The target was a DUF309 domain-containing protein from Sulfitobacter, possibly a single domain of it. Its site was mostly helical, mixing charged and hydrophobic side chains, with some loop residues.

Target sequence: MPPYAYVPGQNARHPEDWFDQIKGSVTSGMSASALAQTQAFQAGLAYLKAGYFWECHEVLEAVWLQTPQETPEREMVQAFIQLANAQLKVRMNRPKAARRLCGIVQDHLQHLSGKGAILGQRPEDVQMILDEVRITLQ

Starting minibinder (76 residues): DKEKQFKKLWKQLRKIKRQIEDQGDDEAYDQYWDLRPQLQAAFQGKDFEAFKELAEQIMQQLQQFLQQQQQQQQKQ

In silico complex, binder last:
């Protein structure tokens, strides 16, 4: 776990290479099952839960880069990234940006509806998180 | 080798992303994420020249956008 959650404009950026080892857990050609087991994906989920939103998006970007185009895996990782970004904008006191990002997440979840678990994650569980964020933005 | 050249360009794009994050510019941040799928497609297709050209276009667009926002703030 990083020593603090980075919030742009409010505290110091982490050292440039802090996440390099975690990001290196993702390599080209990985299956969906392998991507779900990477240190980067698991850390990203833990960061999101713990309120490390910038850190979540940073490590999940490495996972997203290796997802195949036009797959549920790519859309699920993108949904998590933008959900983290929306919550980051809430902390930055940017509610209009947060609402726009929540809309993007909602579009992703709509496309994932009925597909079951993707990378071990259910779209319904992500929807519950999104709903909580949207309530704070009312 | 081409993989090293891809990594170099990704690093340059990360510098621009960090500038956008530091300025807190929501529109530049959204544009960065809107353009990322095209970069991923070129990266997965292993077309280094397409990736380089697209990356340079994106970097130029974001730098112009950041400069325009700074000029608007100075005029306020």
């Amino acid at each position: 776990m990083p020593p603090y959650a980075y919030v742009p404009g409010q505290n110091a950026r982490h050292p440039e290479d802090w996440f390099d080892q975690i990001k290196g857990s993702v390599t080209s050609g990985m299956s969906a099952s392998a991507l779900a087991q990477t240190q980067a994906f698991q850390a990203g989920l833990a960061y999101l839960k713990a309120g490390y939103f910038w850190e979540c998006h940073e490590v999940l970007e490495a996972v997203w880069l290796q997802t195949p185009q036009e797959t549920p895996e790519r859309e699920m990782v993108q949904a998590f990234i933008q959900l983290a970004n929306a919550q980051l904008k809430v902390r930055m006191n940017r509610p209009k940006a947060a609402r726009r990002l929540c809309g993007i997440v909602q579009d992703h979840l709509q496309h994932l509806s009925g597909k079951g678990a993707i990378l071990g994650q259910r779209p319904e569980d992500v929807q519950m998180i999104l709903d909580e964020v949207r309530i704070t933005l009312q | 080798d081409k993989e090293k050249q891809f990594k170099k360009l990704w690093k340059q794009l990360r510098k621009i992303k960090r500038q956008i994050e530091d300025q807190g510019d929501d529109e530049a941040y959204d544009q960065y994420w809107d353009l990322r799928p095209q970069l991923q497609a070129a990266f997965q297709g292993k077309d280094f020249e397409a990736f380089k050209e697209l990356a340079e276009q994106i970097m130029q667009q974001l730098q112009q956008f950041l400069q325009q926002q700074q000029q608007q703030q100075q005029k306020q």

All structures and outcomes were computed, and none was confirmed by experiment. Each variant was made from, and compared with, the best design so far, called the template. Changes always refer to the binder.

The first variant was p.Gln44Met, in helix 2, where the glutamine hydrogen-bonded to target Gln69 and the backbone of Thr67. Predicted binding dropped, and the template stayed. No reliable pose emerged, probably because methionine cannot replace the amide's hydrogen bonds.

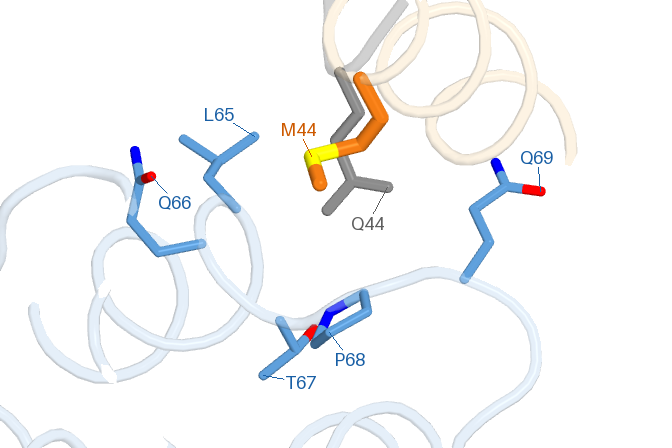
Close-up of p.Gln44Met, with the old side chain gray, the new one orange and target Leu65 to Gln69 blue. Here and below, any dashes link polar atoms that lie close in one sampled model; the description keeps to bonds found in a majority of the models.

In helix 1, p.Arg18Val replaced an arginine that paired with target Glu16 but lay against the like-charged Arg13. The prediction made it a winner for binding, and it became the template. The pose shifted, Val18 rested on target Trp54, and binder Lys11 paired with target Asp20. Trading charge repulsion for a hydrophobic contact likely helped.

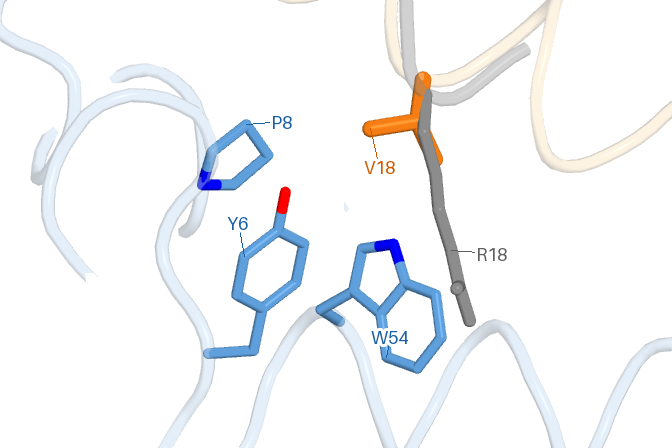
p.Arg18Val near target Tyr6, Pro8 and Trp54, with the old binder overlaid on the new pose.

Next came p.Glu21Asp + p.Arg36Glu. Glu21, in helix 1, had a backbone hydrogen bond with target Lys89; Arg36, in helix 2, paired with target Glu61 and lay on Trp64. The pair produced much weaker predicted binding and was dropped. The model could not place the binder confidently. An acid facing target Glu61 may have been repelled, though neither change was tested alone.

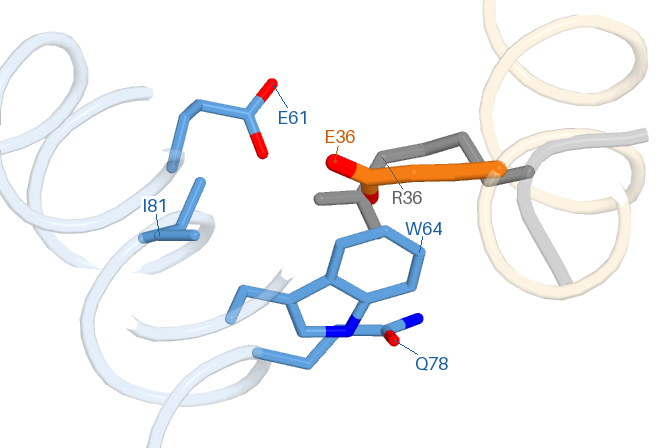
p.Arg36Glu overlaid on the earlier pose, with target Glu61, Trp64, Gln78 and Ile81.

In the loop between the helices, p.Gly24Tyr replaced a glycine that only grazed target Lys89 and Arg94. In the model, this made the binder stickier, and it was kept. Tyrosine hardly touched them either, but binder Asp25 gained salt bridges to both, suggesting an indirect effect on the loop.

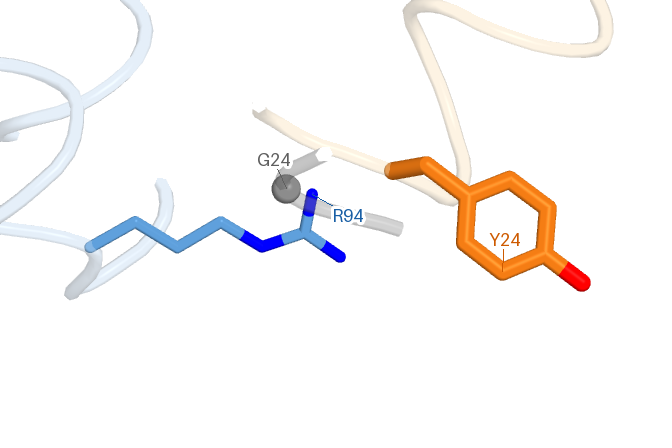
p.Gly24Tyr with target Arg94.

The variant p.Glu21Val + p.Phe43Leu altered the glutamate bonded to target Lys89 and a helix 2 phenylalanine resting on target Leu65 and Gln66. Predicted affinity fell sharply, and the template stood. There was no dependable pose. Valine's poor fit in helices or the loss of the aromatic ring could have been responsible.

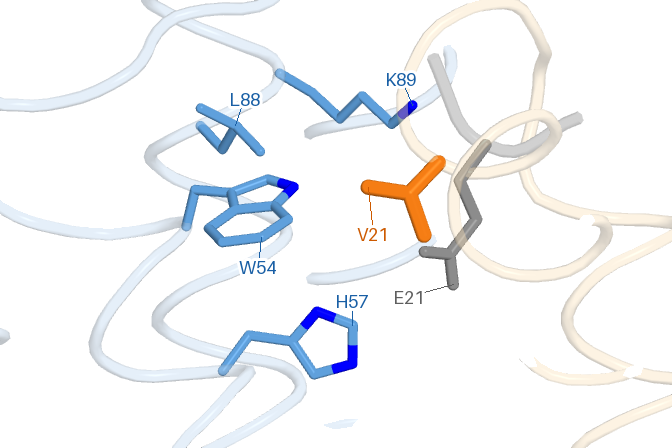
p.Glu21Val with target Trp54, His57, Leu88 and Lys89.

A single change, p.Phe43Glu, addressed the same contact with target Leu65 and Gln66. Computed binding dropped steeply, and the change was discarded. Again no pose was trustworthy. Together with the leucine variant, this suggested that the leucine-facing position needed a large hydrophobic ring.

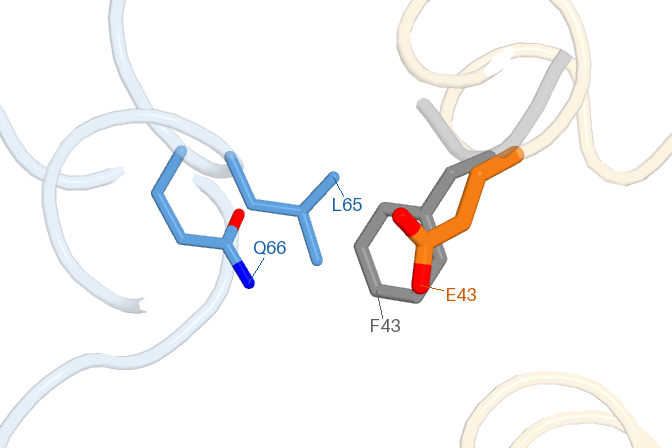
p.Phe43Glu overlaid on the earlier pose, with target Leu65 and Gln66.

In p.Asp22Phe + p.Tyr24Ser, the old helix 1 aspartate bonded to target Tyr6, touched Pro8 and paired with Arg13, while the tyrosine brushed Lys89 and Arg94. The prediction marked the pair a loser for binding, and it was set aside. Phe22 lay on target Pro8 and Gly9, and both new residues hydrogen-bonded to target Arg94. That apparently did not repay the salt bridges lost from binder positions 22 and 25.

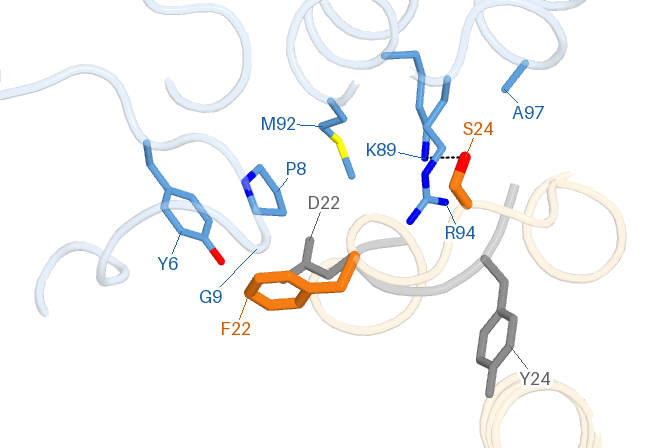
p.Asp22Phe + p.Tyr24Ser with target Tyr6, Pro8, Gly9, Lys89 and Arg94.

Within helix 2, p.Pro37Glu replaced a proline in faint contact with target Trp64 and Arg74. It produced much weaker predicted binding and was not kept. Glu37 did pair with target Arg74 and bond to Gln78, but in helix 1, Val18 left target Trp54 and Lys15 lost target Glu16. The local gains may have pulled the rest out of position.

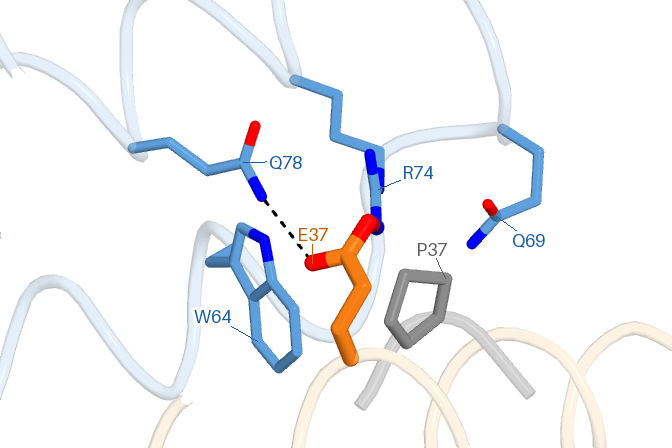
p.Pro37Glu with target Trp64, Gln69, Arg74 and Gln78.

The loop change p.Asp25Tyr removed an aspartate that bridged target Lys89 and Arg94 and touched Ala97. The modelled binder became far less sticky, so the template stayed. No convincing pose remained, plausibly because a bulky neutral ring could not satisfy two positive charges.

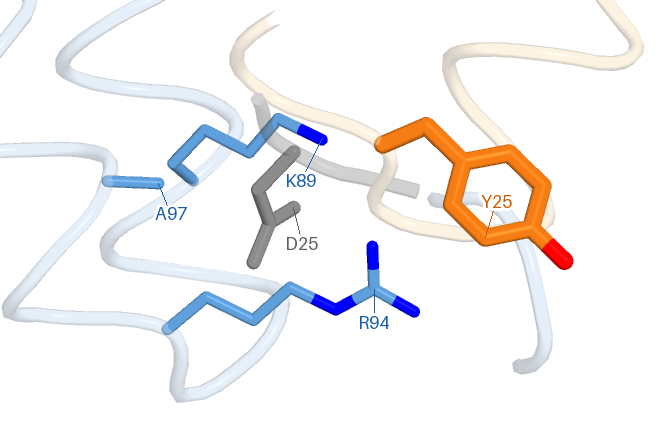
p.Asp25Tyr overlaid on the earlier pose, with target Lys89, Arg94 and Ala97.

The variant p.Asp22Glu + p.Arg36Met changed the acid at target Tyr6, Pro8 and Arg13, and the arginine at target Glu61, Trp64 and Gln78. Predicted affinity rose, and both changes entered the template. Glu22 kept the salt bridge to target Arg13 and added hydrogen bonds to Trp54 and Arg94, the latter involving backbone. Met36 stayed on target Trp64, joined by binder Trp33. Longer reach at 22, hydrophobic packing at 36 or both may have helped.

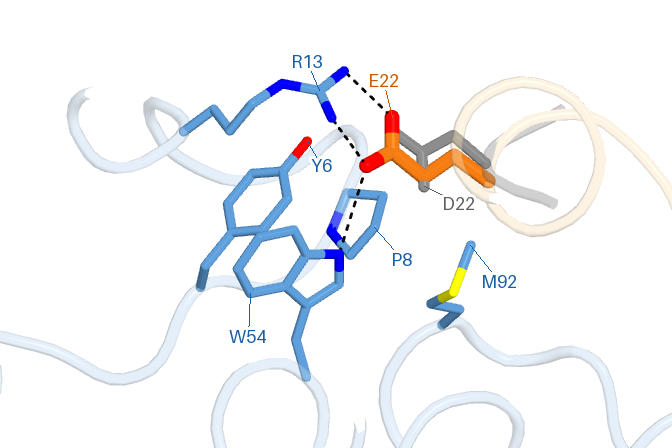
p.Asp22Glu with target Tyr6, Pro8, Arg13, Trp54 and Met92.

In helix 2, p.Asp26Val + p.Trp33His replaced an aspartate touching target Leu101 and a tryptophan spanning target Trp64, Gln78 and Ile81. Predicted binding dropped heavily, and the pair was rejected. Neither new residue held a lasting contact. Losing the broad indole ring seemed the likelier cause, but it was not isolated.

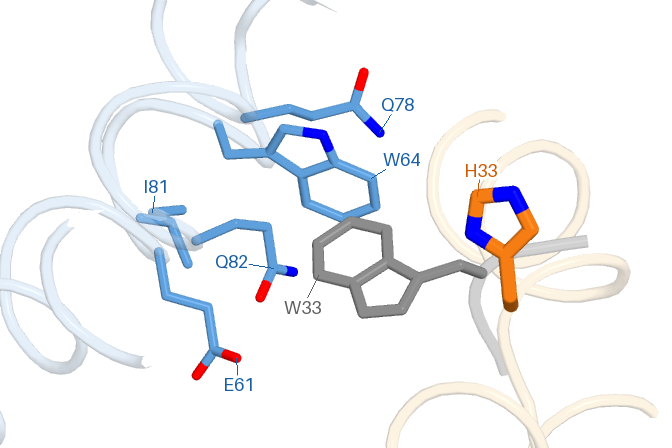
p.Trp33His with target Glu61, Trp64, Gln78, Ile81 and Gln82.

Farther along that helix, p.Gln40Leu replaced a glutamine that lay on target Trp64 and hydrogen-bonded to its backbone, to Thr67 and to Arg74. The model rated it a heavy loser for binding, leaving the template unchanged. Leu40 touched target Leu65 and Arg74, while binder Phe43 lost its hold on that leucine. Packing apparently could not substitute for the polar network.

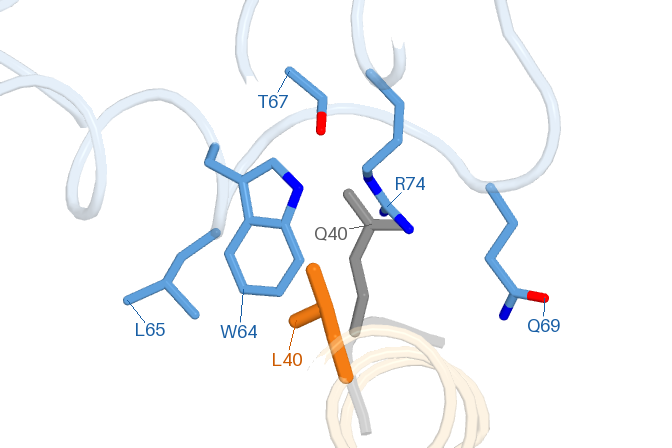
p.Gln40Leu with target Trp64, Leu65, Thr67, Gln69 and Arg74.

At the end of helix 1, p.Gln23Met changed a residue with a backbone hydrogen bond to target Arg94. The result was much weaker predicted binding, and it was dropped. Met23 found no stable partner, the pose shifted, and salt bridges to target Asp20 and Glu16 disappeared. The contacts did not explain why this side chain mattered so much.

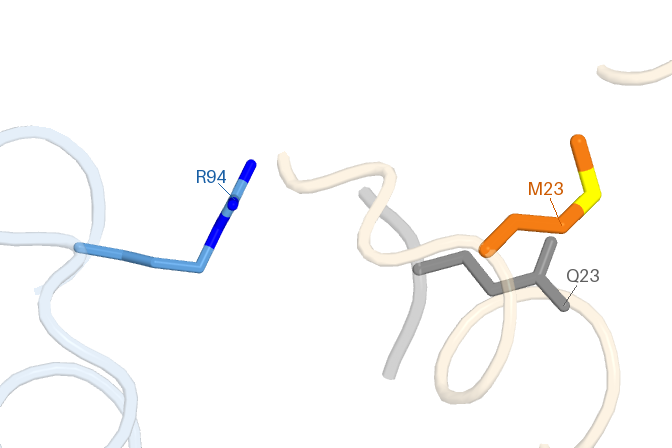
p.Gln23Met with target Arg94.

Also in helix 1, p.Lys11Glu + p.Arg14Lys altered a lysine paired with target Asp20 and an arginine paired with target Glu58 and Glu61, near the like-charged Lys23. The binder was predicted to be far less sticky, and neither change was kept. It had no credible pose. Charge reversal opposite target Asp20 was a likely cause, though the shorter Lys14 may have contributed.

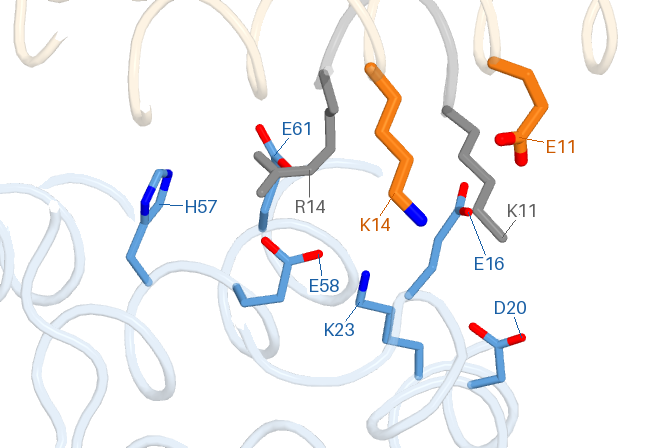
p.Lys11Glu + p.Arg14Lys with target Glu16, Asp20, Lys23, Glu58 and Glu61.

In helix 2, p.Ala41Ile enlarged a residue that just reached target Gln69. Computed affinity fell sharply, and the template stood. Ile41 settled against that glutamine, but distant contacts rearranged, and binder Lys15 lost target Glu16. The extra bulk may have disturbed the seating, although the contacts gave no clear explanation.

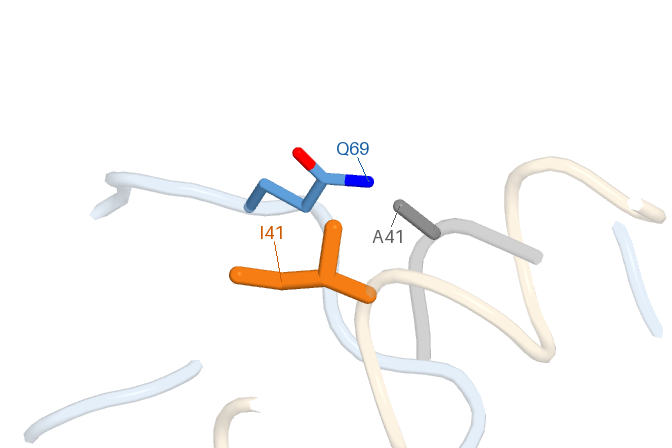
p.Ala41Ile with target Gln69.

Back in the loop, p.Tyr24Asn replaced a tyrosine that by then had a backbone hydrogen bond with target Lys89. Predicted binding rose, and this became the template. Asn24 hydrogen-bonded to target Lys89 and lay against Arg94. A compact amide probably suited this basic pair, whereas serine had been tried only alongside the loss of Asp22.

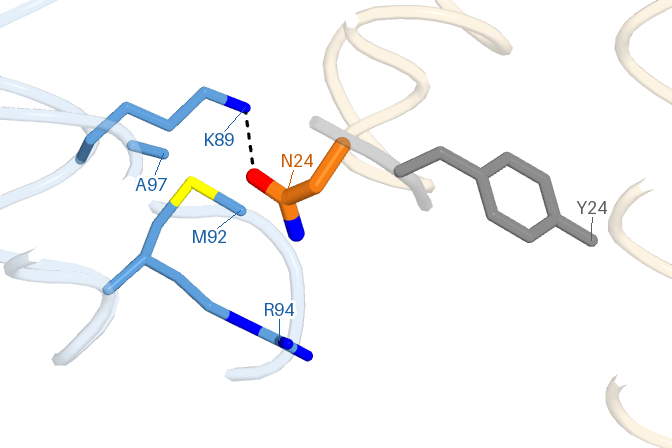
p.Tyr24Asn with target Lys89, Met92, Arg94 and Ala97.

The variant p.Glu3Gln + p.Tyr29Gln changed a helix 1 glutamate skimming target Ser28 and a helix 2 tyrosine that bonded to target Gln82 and Asn85 and rested on Leu101. It was a heavy loser for predicted binding and was discarded. No pose could be trusted. The tyrosine's combined packing and hydrogen bonding was probably the greater loss, though the changes were not separated.

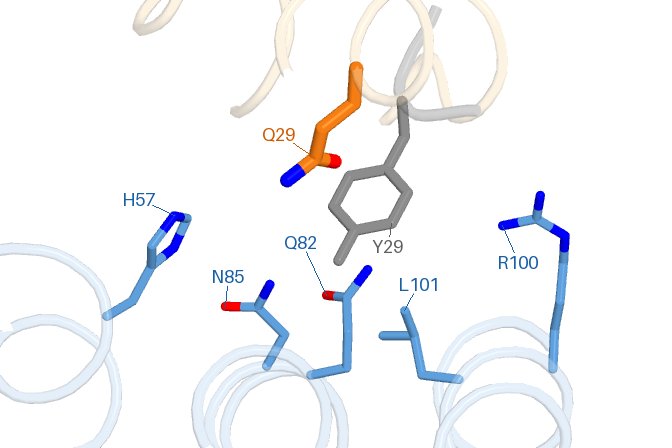
p.Tyr29Gln with target His57, Gln82, Asn85, Arg100 and Leu101.

In helix 1, p.Lys15Arg + p.Glu21Met replaced a lysine paired with target Glu16 and a glutamate that contacted target His57 and Lys89 but sat near the like-charged Glu61. The pair produced tighter predicted binding and was kept. Arg15 retained the salt bridge, and Met21 lay on target Trp54 and His57. Unlike the short aspartate and valine tried earlier, methionine may have offered both reach and relief from repulsion, but each came with a second change.

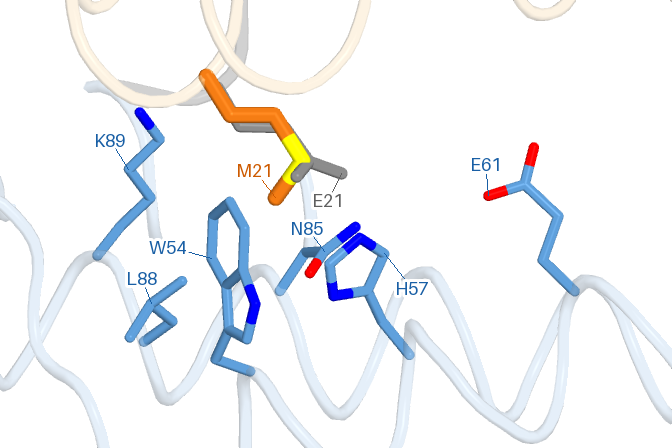
p.Glu21Met with target Trp54, His57, Glu61, Asn85, Leu88 and Lys89.

That variant was the best overall, with a confidently modelled interface and far better predicted binding than the start. It carried p.Lys15Arg + p.Arg18Val + p.Glu21Met + p.Asp22Glu + p.Gly24Asn + p.Arg36Met.

Final sequence: DKEKQFKKLWKQLRRIKVQIMEQNDDEAYDQYWDLMPQLQAAFQGKDFEAFKELAEQIMQQLQQFLQQQQQQQQKQ

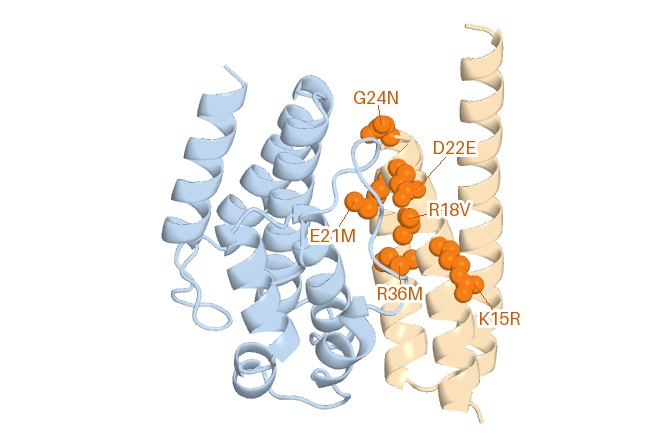
The final complex, with the target pale blue, the binder pale orange and side chains differing from the start as orange spheres.

The predictions favored hydrophobic side chains on the target's two tryptophans: binder Val18 and Met21 on Trp54, and binder Trp33, Met36 and Pro37 on Trp64. They also favored aromatic Phe43 against target Leu65 and Tyr29 against target Gln82, Asn85 and Leu101. Around these, the preferred binder had basic residues at 11, 14, 15 and 17 facing target acids, an acid at 22 for target Arg13, and Asn24 at target Lys89 and Arg94. Glutamines at 40 and 44 supplied hydrogen bonds around target Thr67.

The predictions argued against hydrophobic replacements for binder Gln23, Asp25, Gln40 or Gln44, glutamate at 37 or 43, and added bulk at 41. Less certainly, since the evidence came mostly from paired changes, they disfavored shrinking the aromatic residues of helix 2 and placing acids opposite target Asp20 or Glu61.